Client: The site centres on a loop aspartate wedged between two arginines. It belongs to ribose 5-phosphate isomerase A from a Nitrososphaeria archaeon, and the sequence may cover just one domain.

Target: MEPEVLAARRAAASRAVEVVLSSGKVILGLGTGTTVATFVEVLTEAGASGSIEAVVPSSRQSEELARRAGIRVASLADFPELDVYVDSFDQVDLRGNSVKGGGAAHAREKVLMAASRRVVLVGDHLKLRDRLTGPVPVEVLPFAVDFLLRSFASKGLRPELRHSGKGKVGPVVTENGNFLIDIYPDEIRDPAALEAELKLMPGVVEVGICPNRGYTVFVGRPDGSVIEL

Starting 82-residue minibinder: SRREMLEAAREFRKILRRQLEALENISDEDRAELRDLAERFEDAFERLRGGDPDSDSESDSALFRRIISLLFDLIEVARRRQ

This is the structural model for those sequences.
């Protein structure tokens, strides 16, 4: 990872740790990806793991991160409401709307976002966008995949079924047992409208668009400073 | 790489230009500051795009860091109206 990108990610992650620490002892929802791994590293380095009563993970990766940090792993059955959810994004605009799902975990991530009293999203400066664009991941039922490929194509969204890159022939399968279609809109002028339109189509499990619904969004830059969107 | 820096810098320029176009009810002081930041941004961007190492007092990485700094400063000034 470029040192400047790492510095930016660590700066944003540190601000998220401050939010977690300001909340007392918390039930923490934990996202997926390398920026989330950086957040757990910063949390551990700050000696703040003891402030976490339990983690509800969004994936096997985030479960493993929590266990390596010595934090209890729990489920939504244990805690159907979380205090804070921490995650990242693939893209973010200046209004705090984001694209998620490059790591194929956005369906569970968005459930945890909805279950949490506070959502904190962090990322580096390279994630900033004037407007959100493709790729936008869409998790879909395998039963519906050919129908949705045709439907998205007729909307001009240029859909592509996501295939495994190594070690497996065929489509990516999510932890929920579903497929992913990446769509490539040129510009997303109304993220909430596109999310809703796609989410209502039968066979769509979850759309990788996260309109800003009152989230705390930190974008770090290489000099260690952070902007809140 | 320089190609990757230019791709990111082009995206940052779109952000900067949209911020400037959307401004309303800004003080003369803030307007002058924004104009100065924008001019310095465009200068750093053109130096990075030109890619002439013979004339450079700064590396591509240093120019890119300056582009990032100028963008964030401009965003902060523009948001004082929030």
């Amino acid at each position: 990872m470029e040192p400047e990108v790492l510095a930016a990610r660590r700066a944003a992650a540190s601000r998220a740790v401050e939010v977690v620490l300001s909340s007392g002892k918390v039930i923490l929802g934990l996202g997926t990806g390398t920026t989330v791994a950086t957040f757990v590293e910063v949390l551990t380095e700050a000696g703040a793991s003891g402030s976490i009563e339990a983690v509800v993970p969004s994936s096997r990766q985030s479960e493993e991160l929590a266990r390596r940090a010595g934090i209890r792993v729990a489920s939504l059955a244990d805690f159907p409401e979380l205090d804070v959810y921490v995650d990242s994004f693939d893209q973010v605009d200046l209004r705090g709307n984001s694209v998620k799902g490059g790591g194929a975990a956005h369906a569970r991530e968005k459930v945890l976002m909805a279950a949490s009293r506070r959502v904190v999203l962090v990322g580096d400066h390279l994630k900033l966008r004037d407007r959100l664009t493709g790729p936008v991941p869409v998790e879909v039922l395998p039963f519906a995949v050919d129908f949705l490929l045709r439907s998205f194509a007729s909307k001009g969204l240029r859909p592509e079924l996501r295939h495994s890159g190594k070690g497996k022939v065929g489509p990516v399968v999510t932890e929920n047992g579903n497929f992913l279609i990446d769509i490539y809109p040129d510009e997303i002028r109304d993220p909430a409208a596109l999310e809703a339109e796609l989410k209502l189509m039968p066979g769509v499990v979850e759309v990788g668009i996260c309109p800003n619904r009152g989230y705390t969004v930190f974008v770090g830059r290489p000099d260690g400073s952070v902007i809140e969107l | 790489s320089r190609r990757e820096m230019l791709e990111a810098a082009r995206e940052f320029r779109k952000i900067l230009r949209r911020q400037l176009e959307a401004l309303e009810n800004i003080s003369d002081e803030d307007r002058a500051e924004l104009r100065d930041l924008a001019e310095r941004f465009e200068d750093a961007f053109e130096r990075l795009r030109g890619g002439d190492p013979d004339s450079d007092s700064e590396s591509d990485s240093a120019l890119f860091r300056r582009i990032i700094s100028l963008l964030f400063d401009l965003i902060e000034v523009a948001r004082r109206r929030q």

Consultant: That is the target's Asp130, and it faces the binder's first helix. Every structure and outcome we discuss is computed, with no assay behind it.

Client: Binder Glu11 touches target Arg129 and hydrogen-bonds to Asp130's backbone. Our Ile15 nestles against target Leu94 and Leu128 through Asp130, while our Arg18 salt-bridges Asp130 near Arg131. Would Glu11Ser + Ile15Asp + Arg18Trp strengthen the grip?

Consultant: No, the predicted grip is far weaker, and no reliable pose emerges. Putting a charge against leucines while removing two polar links probably hurts, but the edits can't be separated.

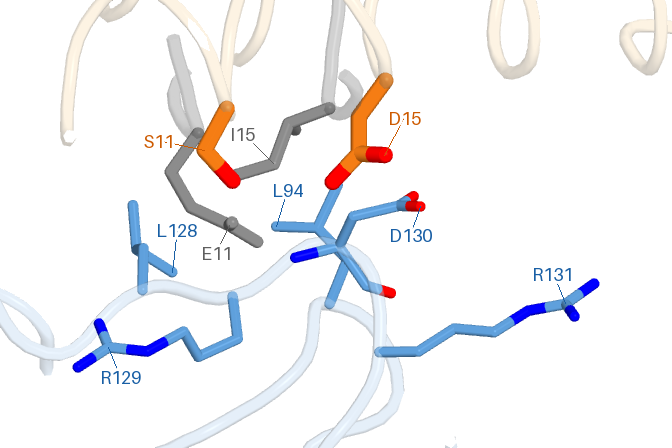
Ile15Asp and Glu11Ser, overlaid on the earlier pose near target Leu94 and Leu128 through Arg131, with old side chains gray, new ones orange and the target blue. Each close-up shows one of several predicted models, with close polar atoms joined by dashes; the discussion ignores those that don't recur across predictions.

Client: On our third helix, Arg65 salt-bridges target Glu4, and Arg79 hydrogen-bonds to target Glu228's backbone beside Leu229. Does Glu11Ile + Arg65Asn + Arg79Glu tend to improve or spoil binding?

Consultant: It spoils predicted binding badly, leaving the binder's placement uncertain. Three polar links are disturbed together, and any could matter.

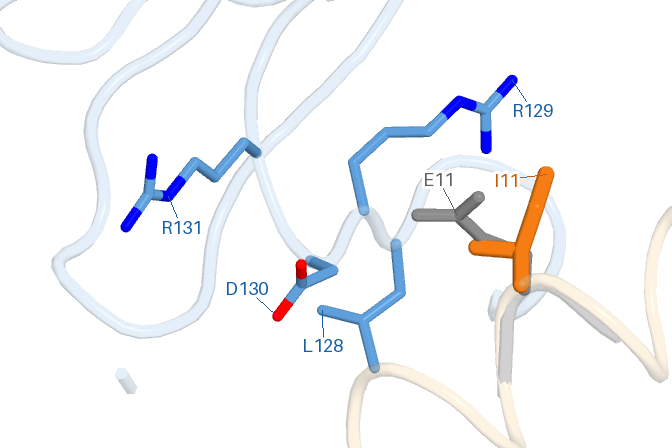
Glu11Ile beside target Leu128 through Arg131.

Client: Our Lys14 rests against target Asp130. Following Lys14Gln, how does the binder compare with the current lead?

Consultant: It is predicted to bind far worse. Gln14 still touches Asp130, and our Glu76 gains contact with target Ile227, so contacts don't explain the drop. Losing a positive charge near the aspartate might.

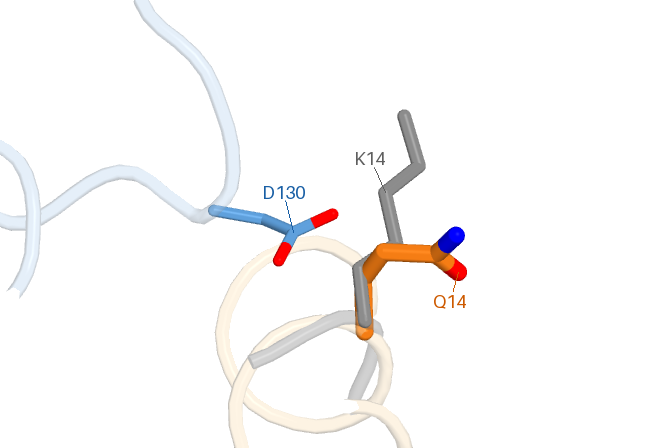
Lys14Gln beside target Asp130.

Client: Would Arg18Tyr alone, replacing our salt bridge to target Asp130, tighten the hold?

Consultant: No, the modelled hold weakens greatly, with no dependable pose. Pairing with Asp130 apparently outweighs any repulsion from target Arg131, and tyrosine can't supply the charge.

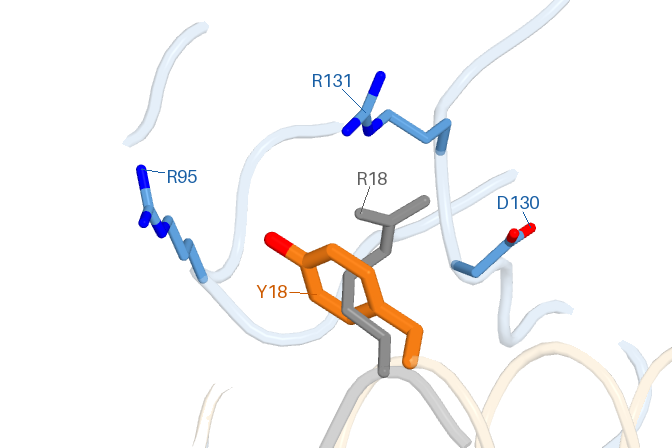
Arg18Tyr among target Arg95, Asp130 and Arg131.

Client: Our Phe12 leans on target His125. Does Phe12Met + Ile15Ala + Arg65Lys, also changing the contacts with target Leu94 and Glu4, help or harm?

Consultant: It harms predicted binding severely, and no pose is trustworthy. Lysine keeps the charge, so I suspect the lost ring or the smaller side chain at 15, though neither is isolated.

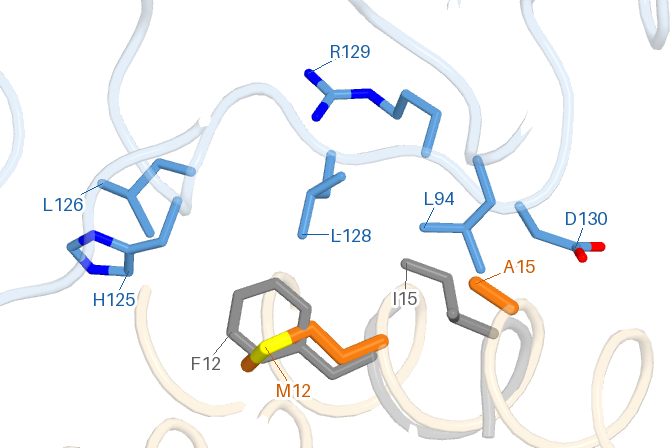
Ile15Ala and Phe12Met, overlaid on the earlier pose near target Leu94, His125 and Leu128.

Client: Our Ser1 has no stable target contact. How does Ser1Gly compare?

Consultant: It is expected to bind comparably, and isn't kept. Gly1 only grazes target Glu2, so this end probably contributes little.

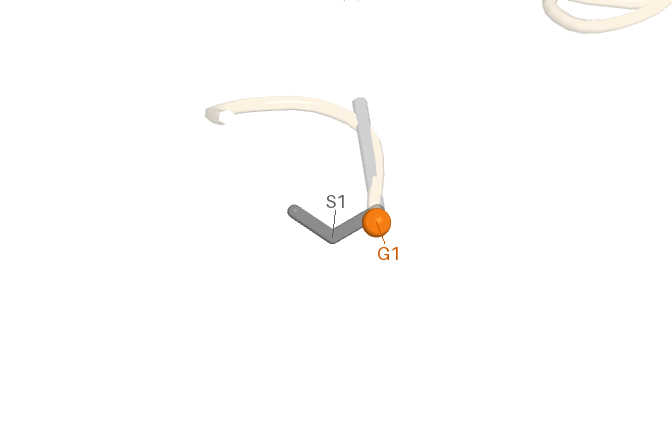
Ser1Gly, with no target residue close enough to draw.

Client: Our Asp73 and Glu76 brush target Arg221 and Ile227, respectively. Would Arg65Tyr + Asp73Glu + Glu76Ala grip better?

Consultant: No, the computed grip is much weaker and the pose uncertain. Losing the bridge to target Glu4 is a plausible cause, since the other two positions contribute little contact.

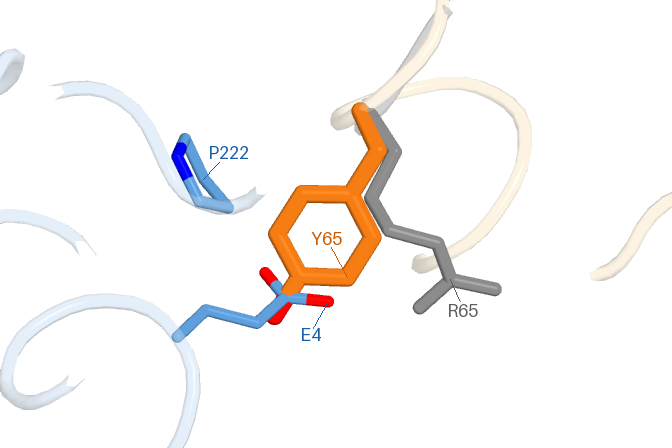
Arg65Tyr, overlaid on the earlier pose near target Glu4 and Pro222.

Client: Ile15Thr + Arg65Tyr + Arg79Gln changes our contacts with target Leu94, Glu4 and Glu228. Does that improve or spoil things?

Consultant: It spoils predicted binding heavily, without a credible pose. Threonine offers the leucines less hydrophobic surface, but two arginines disappear too, so the cause is unresolved.

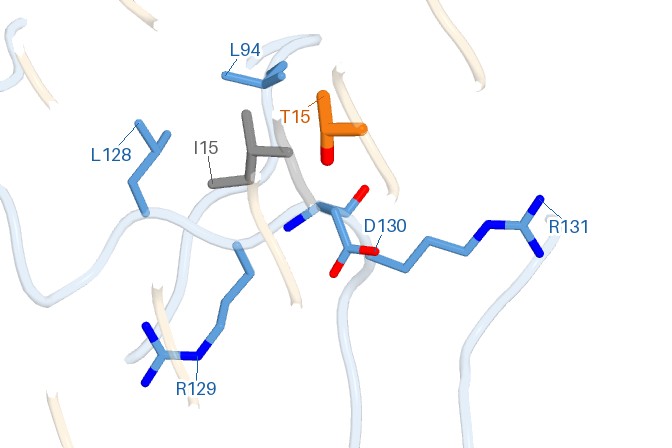
Ile15Thr near target Leu94 and Leu128 through Arg131.

Client: And following Glu11Asp + Arg65Gln + Asp73Asn, at the positions facing target Asp130, Glu4 and Arg221?

Consultant: It is modelled to bind far worse, with no settled placement. Aspartate may be too short to reach the target backbone, and glutamine can't form a salt bridge. Either could contribute.

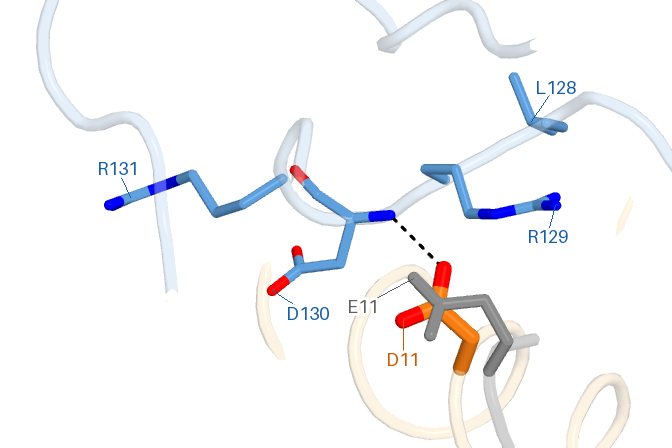
Glu11Asp beside target Leu128 through Arg131.

Client: Our Glu76 only skims target Ile227. Would Glu76Ile strengthen the grip?

Consultant: No, predicted binding stays roughly where it was, so the lead stands. Ile76 still only skims Ile227, and our Arg79 loses its hydrogen bond to target Glu228. The position seems too peripheral to reward added hydrophobicity.

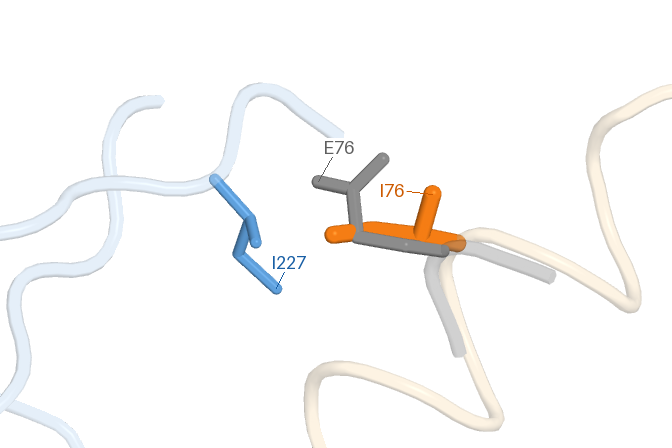
Glu76Ile beside target Ile227.

Client: Our Glu11 meets target Arg129 and Asp130's backbone. Does Glu11Gln help or hurt?

Consultant: It hurts predicted binding. Gln11 keeps the Arg129 contact but loses the hydrogen bond. Since the length is similar, the carboxylate itself seems important, probably as a stronger acceptor.

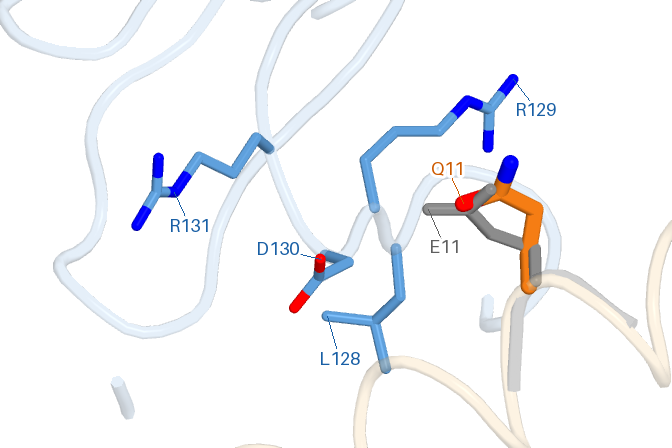
Glu11Gln beside target Leu128 through Arg131.

Client: Our Phe72 lies against target His125, Leu128, Arg221 and Ile227. How does Ile15His + Phe72Glu + Arg79Trp compare?

Consultant: It is expected to bind far worse, and can't be placed reliably. Two hydrophobic contacts turn polar, which likely suits these patches poorly, though the lost Arg79 may also count.

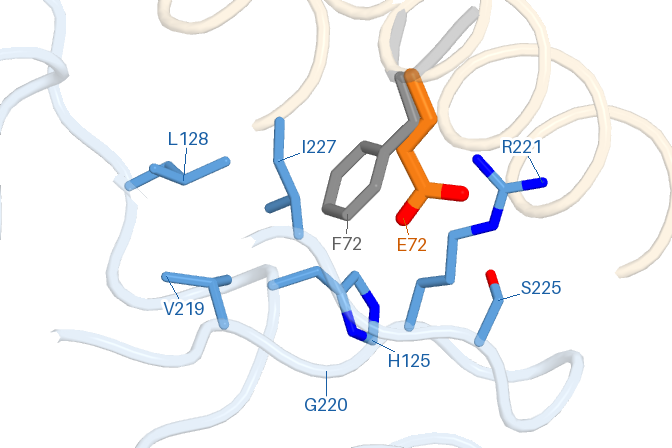
Phe72Glu, overlaid on the earlier pose near target His125, Leu128, Val219, Arg221 and Ile227.

Client: Would Phe12Ile, replacing our ring against target His125, hold on better?

Consultant: No, the predicted hold is much weaker, with no convincing pose. Hydrophobicity alone seems insufficient, and a short, branched side chain may not reach the histidine as a flat ring does.

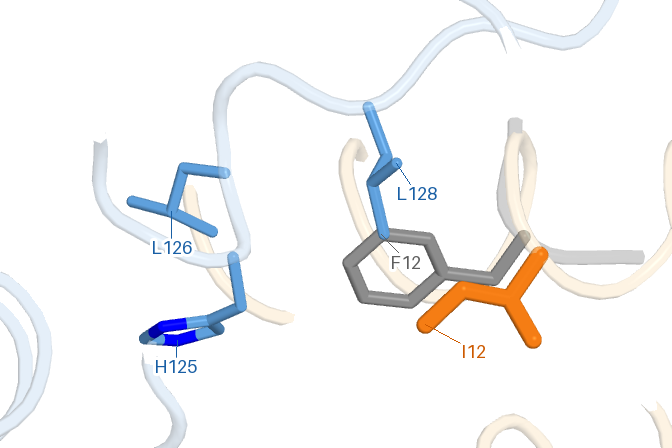
Phe12Ile near target His125, Leu126 and Leu128.

Client: Our Arg79 meets target Glu228 and Leu229. Does Arg79Glu alone improve or spoil binding?

Consultant: It spoils computed binding badly and leaves the pose in doubt. The hydrogen bond may not be the whole story, since Glu76Ile lost it at no evident cost. Negative charge near Glu228 and the chain's end is probably repelled.

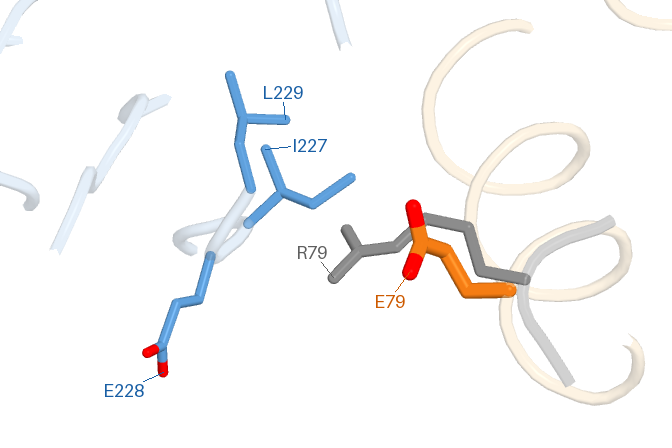
Arg79Glu near target Ile227, Glu228 and Leu229.

Client: Following Phe12Tyr, again at the ring touching target His125, where does the binder stand?

Consultant: It is predicted to bind better and becomes the current lead. Tyr12 hydrogen-bonds to His125's backbone. Keeping the ring probably preserves the reach, while the hydroxyl adds a polar anchor.

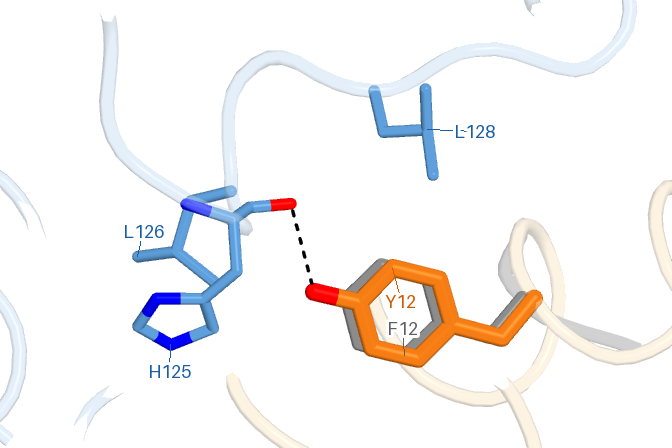
Phe12Tyr near target His125, Leu126 and Leu128.

Client: On that lead, would Lys14Ala, trimming our contact with target Asp130, strengthen the grip?

Consultant: No, it weakens the predicted grip. Ala14 still touches Asp130, and our Arg79 shifts from target Ile227 to Leu229. Both replacements at 14 remove the charge, which suggests it matters even without a modelled salt bridge.

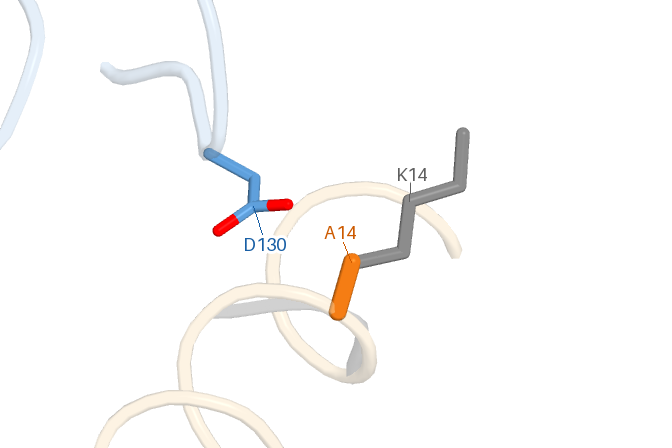
Lys14Ala beside target Asp130.

Client: Our Ile68 contacts target His125 and Pro222, our Ser69 grazes target Arg221, and our Asp43, on the second helix, has no lasting contact. Does Asp43Arg + Ile68Ser + Ser69Ala help or harm?

Consultant: It helps predicted binding, and all three edits join the current lead. Ser68 only brushes His125, Ala69 still grazes Arg221, and Arg43 has no steady partner. These contacts don't explain the gain, and no single edit can be credited.

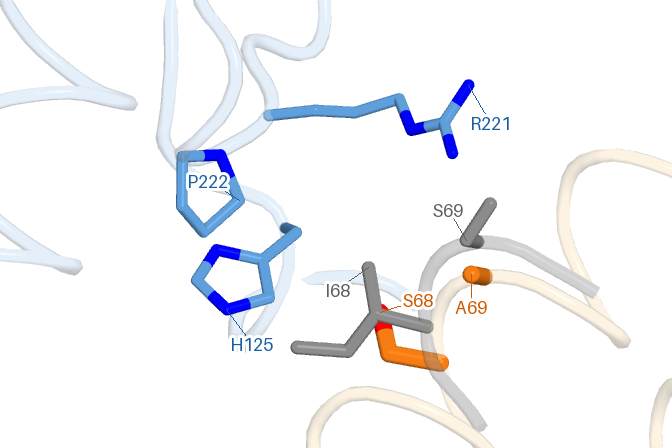
Ile68Ser and Ser69Ala near target His125, Arg221 and Pro222.

Client: Our Asn25 sits in a loop without consistent target contact. How does Asn25Ala compare?

Consultant: It is expected to bind worse, so Asn25 stays. Ala25 has no stable contact either, so the interface offers no explanation. Asparagine may support the binder's own turn.

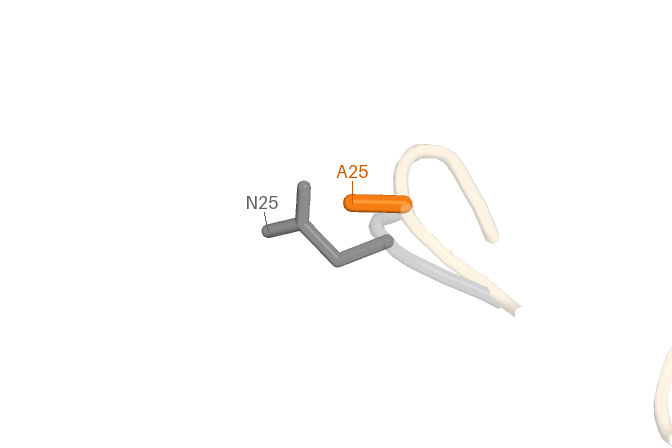
Asn25Ala, with no target residue close enough to draw.

Client: Which design is best overall?

Consultant: The one carrying Phe12Tyr + Asp43Arg + Ile68Ser + Ser69Ala. It is predicted to bind better than the start, with a confidently modelled interface.

Final binder: SRREMLEAAREYRKILRRQLEALENISDEDRAELRDLAERFERAFERLRGGDPDSDSESDSALFRRISALLFDLIEVARRRQ

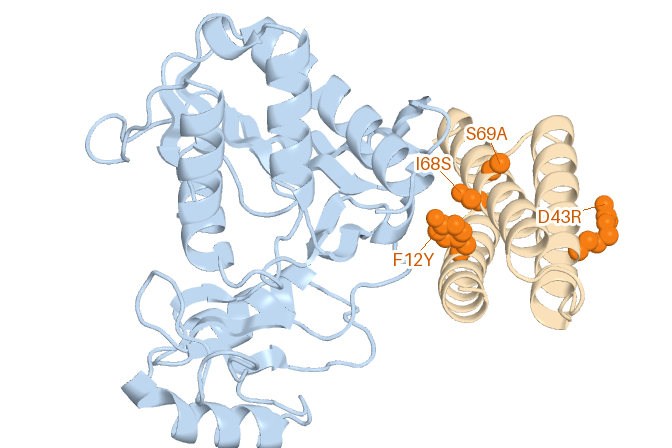
The final complex, with the target pale blue, the binder pale orange and side chains that differ from the start as orange spheres.

Client: So what does this target want from a binder?

Consultant: On the first helix, the predictions favor charged side chains around target Asp130: Glu11 for its backbone, with Lys14 and Arg18 beside its carboxylate. They also favor Tyr12, which reaches target His125's backbone.

Hydrophobic contact comes from our Ile15 and Ile75 at target Leu94, Phe64 at target Leu126, and Phe72 among target His125, Leu128, Val219, Arg221 and Ile227. Our Arg65 pairs with target Glu4, and Arg79 with target Glu228's backbone. Support for Ile15, Arg65 and Phe72 rests on contacts and combined edits, and for Phe64 and Ile75 on contacts alone.

Positions 1 and 76 look tolerant, and 68 need not be bulky. The predictions argue against neutralizing 11, 14 or 18, losing the ring at 12, putting alanine at 25, or placing an acid at 79.